A tryptophan on one of the target's helices, beside a valine and an aspartate, is the most distinctive residue of this site. The target is a bacterial helix-turn-helix transcriptional regulator, and the binder is a 65-residue helical minibinder.

Target sequence: MASEKDAHIGRRLLQARVSKGLSQDDLGSMVGVSFQQIQKYEKGLNRIGSGRLWDLSVALGVPIAYFFEGLADRGKTATSASELADTRVTHSMVEVARAFGAIEDTNVKSSFLRLLKATSGKV

Starting binder: SKYAEILRRLLEEAVKSPLSNYEFYKMLKKSEEFKEISKELGIPIRSFVLIMIALKNEIKERLSQ

In silico complex, binder last:
């Protein structure tokens, strides 16, 4: 288990939550976990799955790469992970915004919402 | 459909206002219009709220040039 990475991500989570003025209960309510779970995340005691980390980044209004900044003190892997995280977050958010913003037709918008539901279970 | 218009209106108002993401979350969870859309489309309300917040964040970021 990689607890050093979990501790770093948890510290960034705490910093973002406090800077936004949210209690652990407030943030947990937004992403569907207890305040105890938020507390464990912040202490690095539980790993945060990628889907949960995305939800947290959305709720906190920070890019997903925020959680990884400063994780690697050196090394190509850390740099590549940061660049990769930025690419994935940017692509996902641009895709969602582009798709929703391009939906002027009500039938297309309905299909888009069904697609979002389907991708949570399949793609 | 009227759902797309309702969603667009909610996003426009959120982008124009100083609402925090938590305040927007609370507003959406209390909105009967939003809850009805969530139920009819079969999208869990919390997931749907987070999608709306993600869209608000993106739009605000692009407008803040």

Every structure and binding outcome here is computed, and none is measured in an assay.

At the start, the binder's second helix lies against target Leu22, Asp26, Ser29 and Met30, while its fourth covers target Trp54, Asp55 and Val58. Each round changes the parent sequence, meaning the best binder so far, and only an improvement is carried forward.

## Round 1

Problem: How does the R46F, L55V variant compare with the parent sequence in predicted affinity?

Solution: It falls short. Binder Arg46 hydrogen-bonds to the target's Ser29 backbone and lies along Met30, Val31 and Gly32, whereas phenylalanine keeps only Gly32. Binder Val55, shorter than leucine, loses target Phe100, and the pose shifts. Either loss could be responsible.

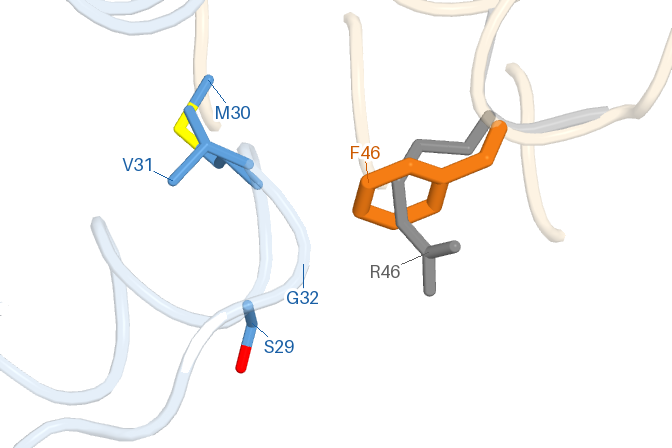
R46F near target Ser29 to Gly32, with the old binder laid onto the new pose (old side chain gray, new orange, target blue). Only one of the repeated predictions is pictured each time, with dashes for its possible hydrogen bonds; the discussion ignores those that don't recur across predictions.

## Round 2

Problem: A colleague thinks Y25N binds more poorly than the parent sequence. Does the prediction agree?

Solution: Yes. On the binder's second helix, asparagine keeps Tyr25's contact with target Met30 but loses its hydrogen bond to the Ser29 backbone, probably for lack of reach. The pose shifts, and binder Ile51 meeting target Phe112 does not compensate.

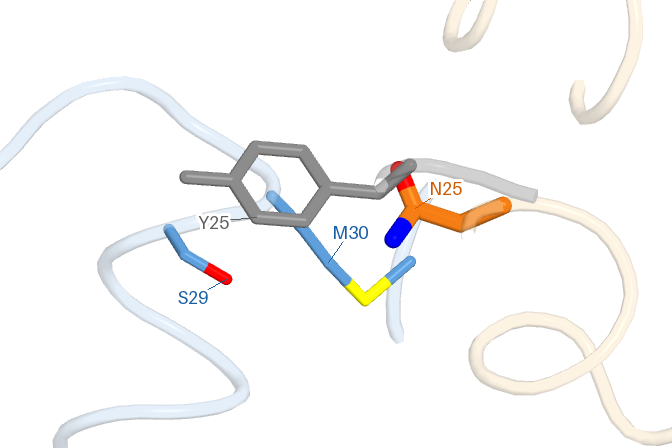
Y25N with target Ser29 and Met30.

## Round 3

Problem: Can you order L11F, F48W, R62Y without worrying about binding?

Solution: No, predicted binding drops sharply. None of these binder positions touches the target steadily, yet the variant cannot be placed reliably. Lost contacts do not explain this; bulkier side chains may disturb the binder's own packing.

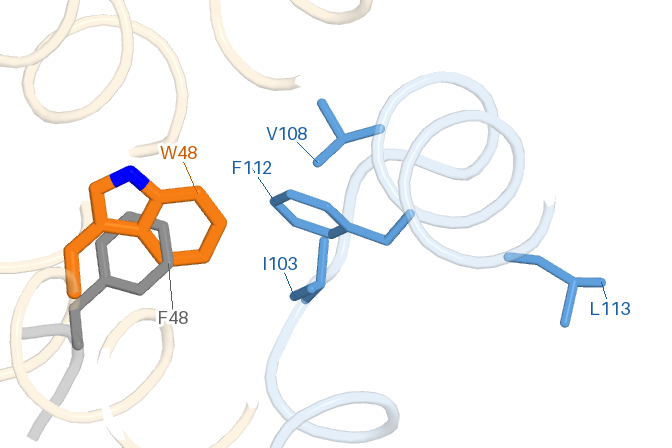
F48W with target Ile103, Val108, Phe112 and Leu113.

## Round 4

Problem: Evaluate the effect of L7F and L50F on affinity.

Solution: Predicted affinity decreases greatly, and the binding mode becomes uncertain. Binder Leu50 rests on target Asp55, where a rigid ring may not fit. Binder Leu7 has no steady contact, but its change could contribute too.

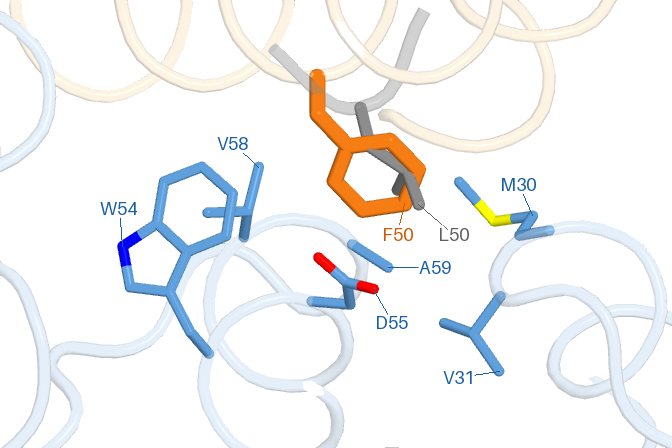
L50F among target Met30, Val31, Trp54, Asp55, Val58 and Ala59.

## Round 5

Problem: Is N57T predicted to bind more tightly or more loosely than the parent sequence?

Solution: More loosely. Asn57, on the binder's fourth helix, hydrogen-bonds to the target's Val58 backbone. Threonine makes no lasting contact, and the pose moves. Its hydroxyl probably cannot reach as far as the amide.

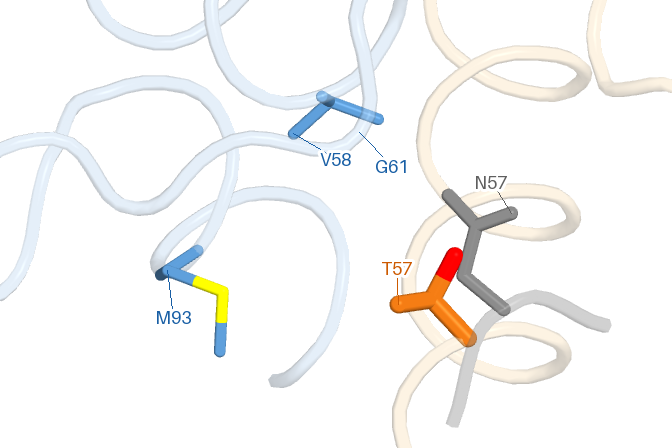
N57T with target Val58, Gly61 and Met93.

## Round 6

Problem: How does the Y22F, I37V variant compare with the parent sequence?

Solution: Its predicted affinity matches closely. In a shifted pose, binder Phe22 loses tyrosine's hydrogen bond to target Asp26 but still covers Leu22, Asp26 and Met30, suggesting that the ring matters more than the hydroxyl. Binder position 37 stays off the interface.

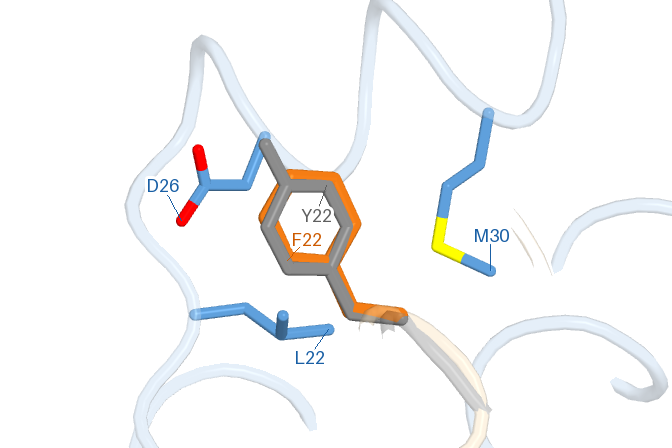
Y22F with target Leu22, Asp26 and Met30, the old binder laid onto the new pose.

## Round 7

Problem: Is your colleague right to expect poorer binding from R8K with N57D?

Solution: Yes, according to the prediction. Binder position 8 stays clear of the target. Binder Asp57 loses the bond to target Val58 and only grazes Gly61, plausibly because a carboxylate cannot donate to a backbone carbonyl. As the pose shifts, binder Leu50 and Ile51 gain target Ala59 and Val96, but binder Ala54 leaves target Trp54.

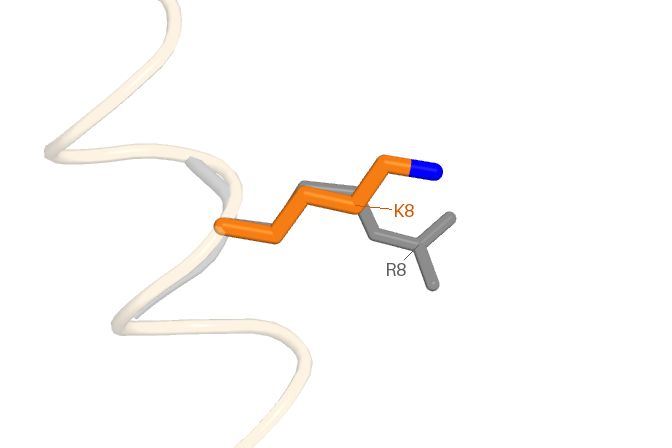
R8K, with the old binder laid onto the new pose and no target residue close enough to draw.

## Round 8

Problem: Can you order Y25S with L55A and expect to keep binding?

Solution: No, predicted binding drops, and no dependable pose emerges. Both changes shorten contacting binder residues: Tyr25, at target Ser29 and Met30, and Leu55, at target Phe100. Their effects cannot be separated.

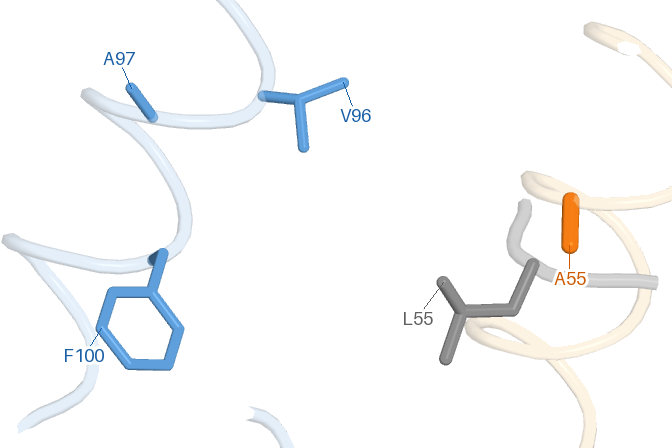
L55A with target Val96, Ala97 and Phe100.

## Round 9

Problem: Evaluate the combined effect of N21F, Y22S and N57G.

Solution: Predicted affinity falls steeply, leaving the pose unresolved. The changes remove both binder amides that bond to the target backbone, Asn21 at Val58 and Ala59 and Asn57 at Val58, along with the ring covering target Leu22 and Met30. Any of these losses could matter.

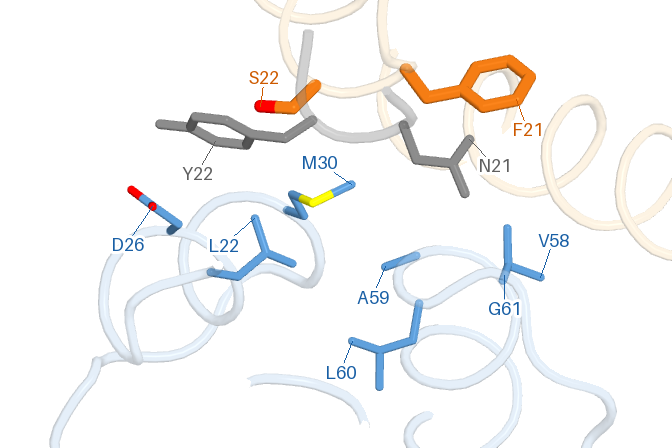
Y22S and N21F near target Leu22, Asp26, Met30 and Val58 to Gly61, the variant laid onto the earlier pose.

## Round 10

Problem: Is L55I predicted to be a tighter or a looser binder?

Solution: Tighter. On the fourth helix, binder position 55 trades target Phe100 for Phe112 and Leu116, and binder Leu63 gains target Val123. Isoleucine branches nearer the backbone while keeping leucine's size, which may suit this nonpolar patch. L55I joins the parent sequence.

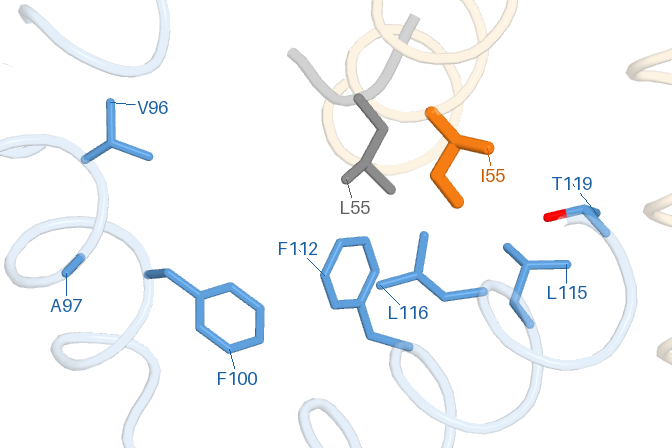
L55I with target residues including Phe100, Phe112 and Leu116.

## Round 11

Problem: How does Y25W compare with the parent sequence?

Solution: Its predicted affinity falls short. Binder Trp25 lies against target Ser29 and Met30 but lacks tyrosine's backbone hydrogen bond. The pose also moves, taking binder Arg46 off target Val31 and Gly32, and binder Leu63 off target Val123. These losses probably add up.

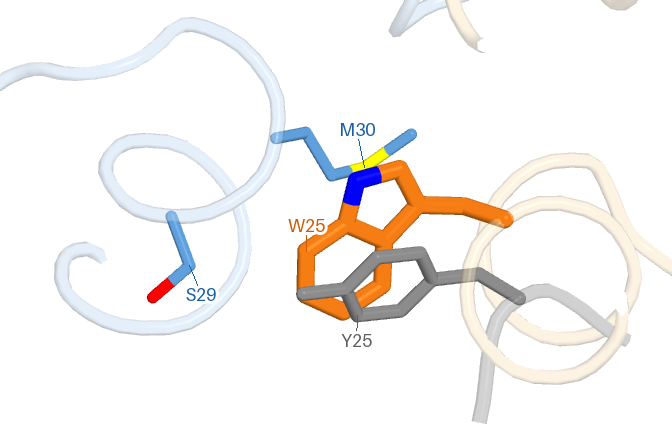
Y25W with target Ser29 and Met30.

## Round 12

Problem: Your colleague suspects that L7F, Y25T, R46F binds more poorly. Does it?

Solution: Yes, predicted binding is far weaker, with no trustworthy placement. Binder Tyr25 and Arg46 both hydrogen-bond to the target's Ser29 backbone, and binder Leu7 now touches target Leu115. Replacing all three may remove too much support.

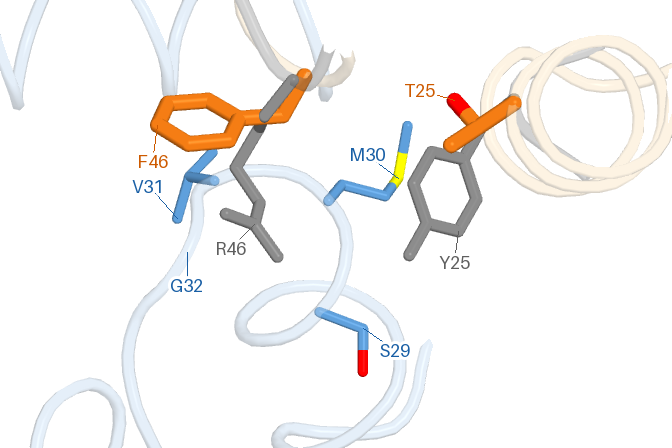
R46F and Y25T near target Ser29 to Gly32, the variant laid onto the earlier pose.

## Round 13

Problem: Can you order Y22M without losing binding?

Solution: No, binding is predicted to drop. Binder Met22 still touches target Leu22, Asp26 and Met30, but without the hydrogen bond. The binder shifts, losing target Leu115 and Val123. Since phenylalanine is tolerated here, the missing flat ring is the likelier cause.

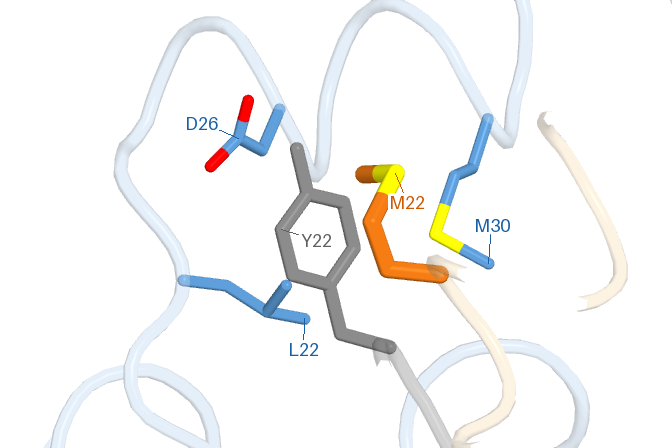
Y22M with target Leu22, Asp26 and Met30.

## Round 14

Problem: Evaluate the effect of Y25F on affinity.

Solution: Predicted affinity decreases. Binder Phe25 keeps the packing against target Ser29 and Met30 and loses only the hydrogen bond to the Ser29 backbone. This is the clearest sign that the hydroxyl at position 25 contributes.

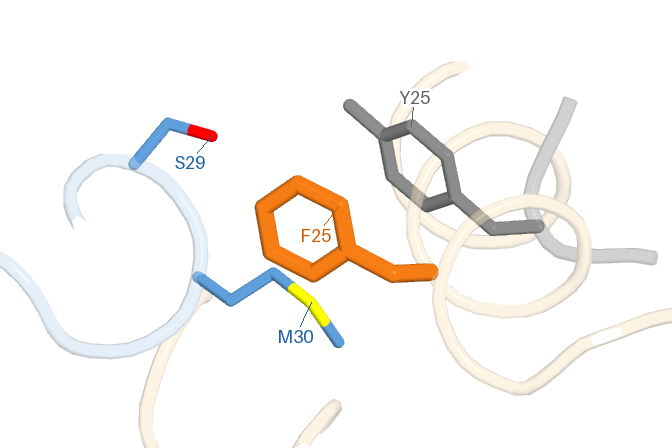
Y25F with target Ser29 and Met30.

## Round 15

Problem: Is the S17T, Y25W, S47R variant predicted to bind more tightly or more loosely?

Solution: More tightly. Binder Arg47 forms a salt bridge with target Asp55, where serine made no steady contact. Binder Trp25 packs without tyrosine's hydrogen bond, and binder Thr17 stays off the target. The pose shifts, shedding target Leu115 and Val123. Because Y25W alone does worse, the charge pair is the likeliest benefit, though it is not tested separately. All three changes carry forward.

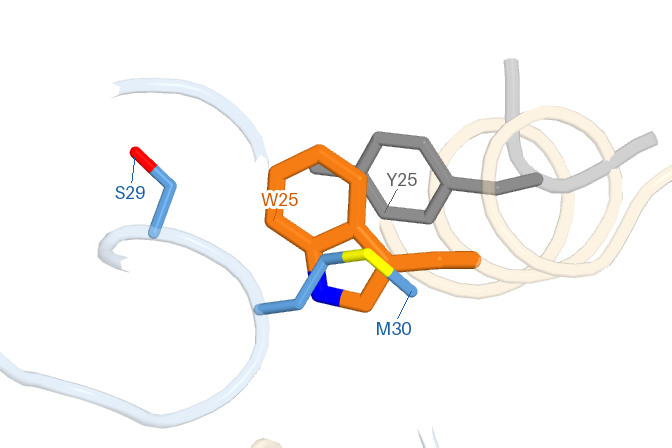
Y25W with target Ser29 and Met30.

## Round 16

Problem: How does L41Y compare with the parent sequence?

Solution: Predicted affinity is about equal. Leu41, on the binder's third helix, only brushes target Val108, and tyrosine makes no steady contact in the shifted pose. There seems little to lose here.

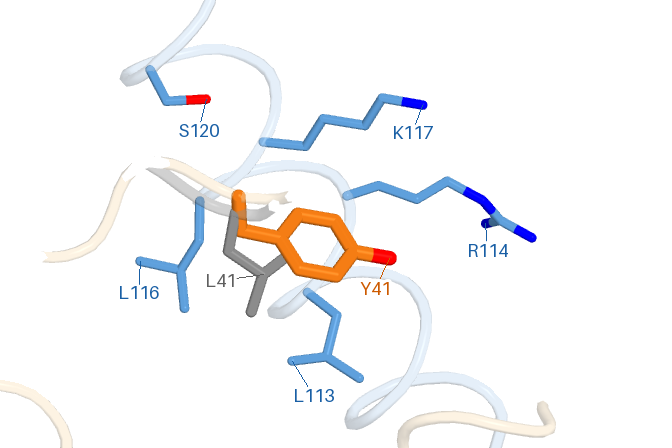
L41Y near target Leu113, Arg114, Leu116, Lys117 and Ser120, the old binder laid onto the new pose.

## Round 17

Problem: Your colleague thinks Y22F with I51Y binds more poorly. Does the prediction agree?

Solution: No, it is predicted to bind more strongly. As the pose shifts, binder position 51 moves from target Ala99 to Trp54, pairing two aromatic side chains. Binder Phe22 keeps its packing but loses the bond to target Asp26. Y22F made little difference alongside I37V, so Tyr51 is the probable, though unisolated, source of the gain. Both changes are kept.

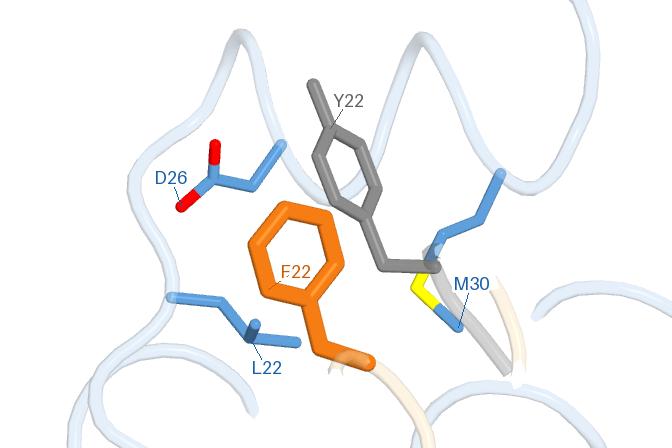
Y22F with target Leu22, Asp26 and Met30.

## Round 18

Problem: Can you order E61A without losing binding?

Solution: Yes, predicted binding holds steady. Neither glutamate nor alanine at binder position 61 engages the target. The pose shifts and binder Arg46 regains target Val31, with no clear benefit, so the parent sequence stands.

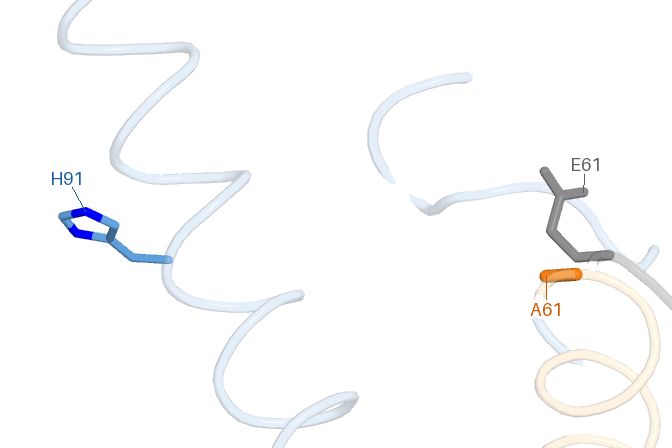
E61A near target His91.

## What the target wants

The best design comes from round 17 and carries S17T, Y22F, Y25W, S47R, I51Y and L55I. It is predicted to bind far better than the start, with a confidently modelled interface.

Final binder: SKYAEILRRLLEEAVKTPLSNFEFWKMLKKSEEFKEISKELGIPIRRFVLYMIAIKNEIKERLSQ

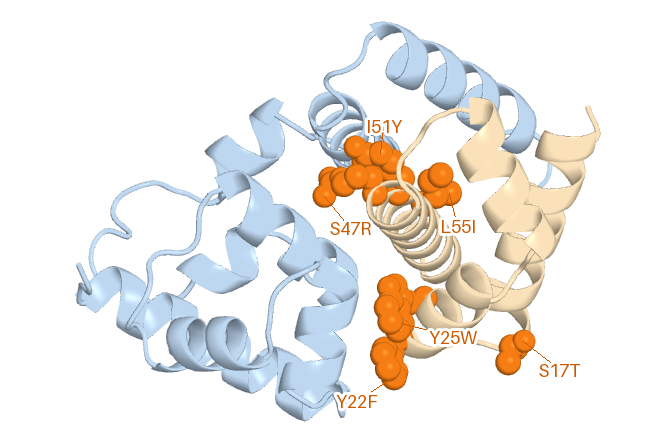
The final complex, with the target pale blue, the binder pale orange and the changed side chains as orange spheres.

On the binder's second helix, the predictions favor an aromatic ring at 22, over target Leu22, Asp26 and Met30, and another at 25, over target Ser29 and Met30. Tyrosine beats every lone replacement tried at 25; tryptophan succeeds only alongside other changes. Binder Asn21 and Asn57 supply amides for the target backbone around Val58.

On the fourth helix, they favor designs with arginine at 47, facing target Asp55, and tyrosine at 51, against target Trp54. Binder Leu50, Ile53 and Ala54 provide nonpolar packing across target Trp54, Asp55 and Val58, while binder Phe48 meets target Phe112. Isoleucine is preferred to leucine at 55, although it makes no steady contact in the final model.

The predictions discourage methionine at binder position 22, small residues at 25, and replacing Asn57. Combinations that shrink position 55, put phenylalanine at 7, 46 or 50, or add several bulky aromatics at once also fare poorly.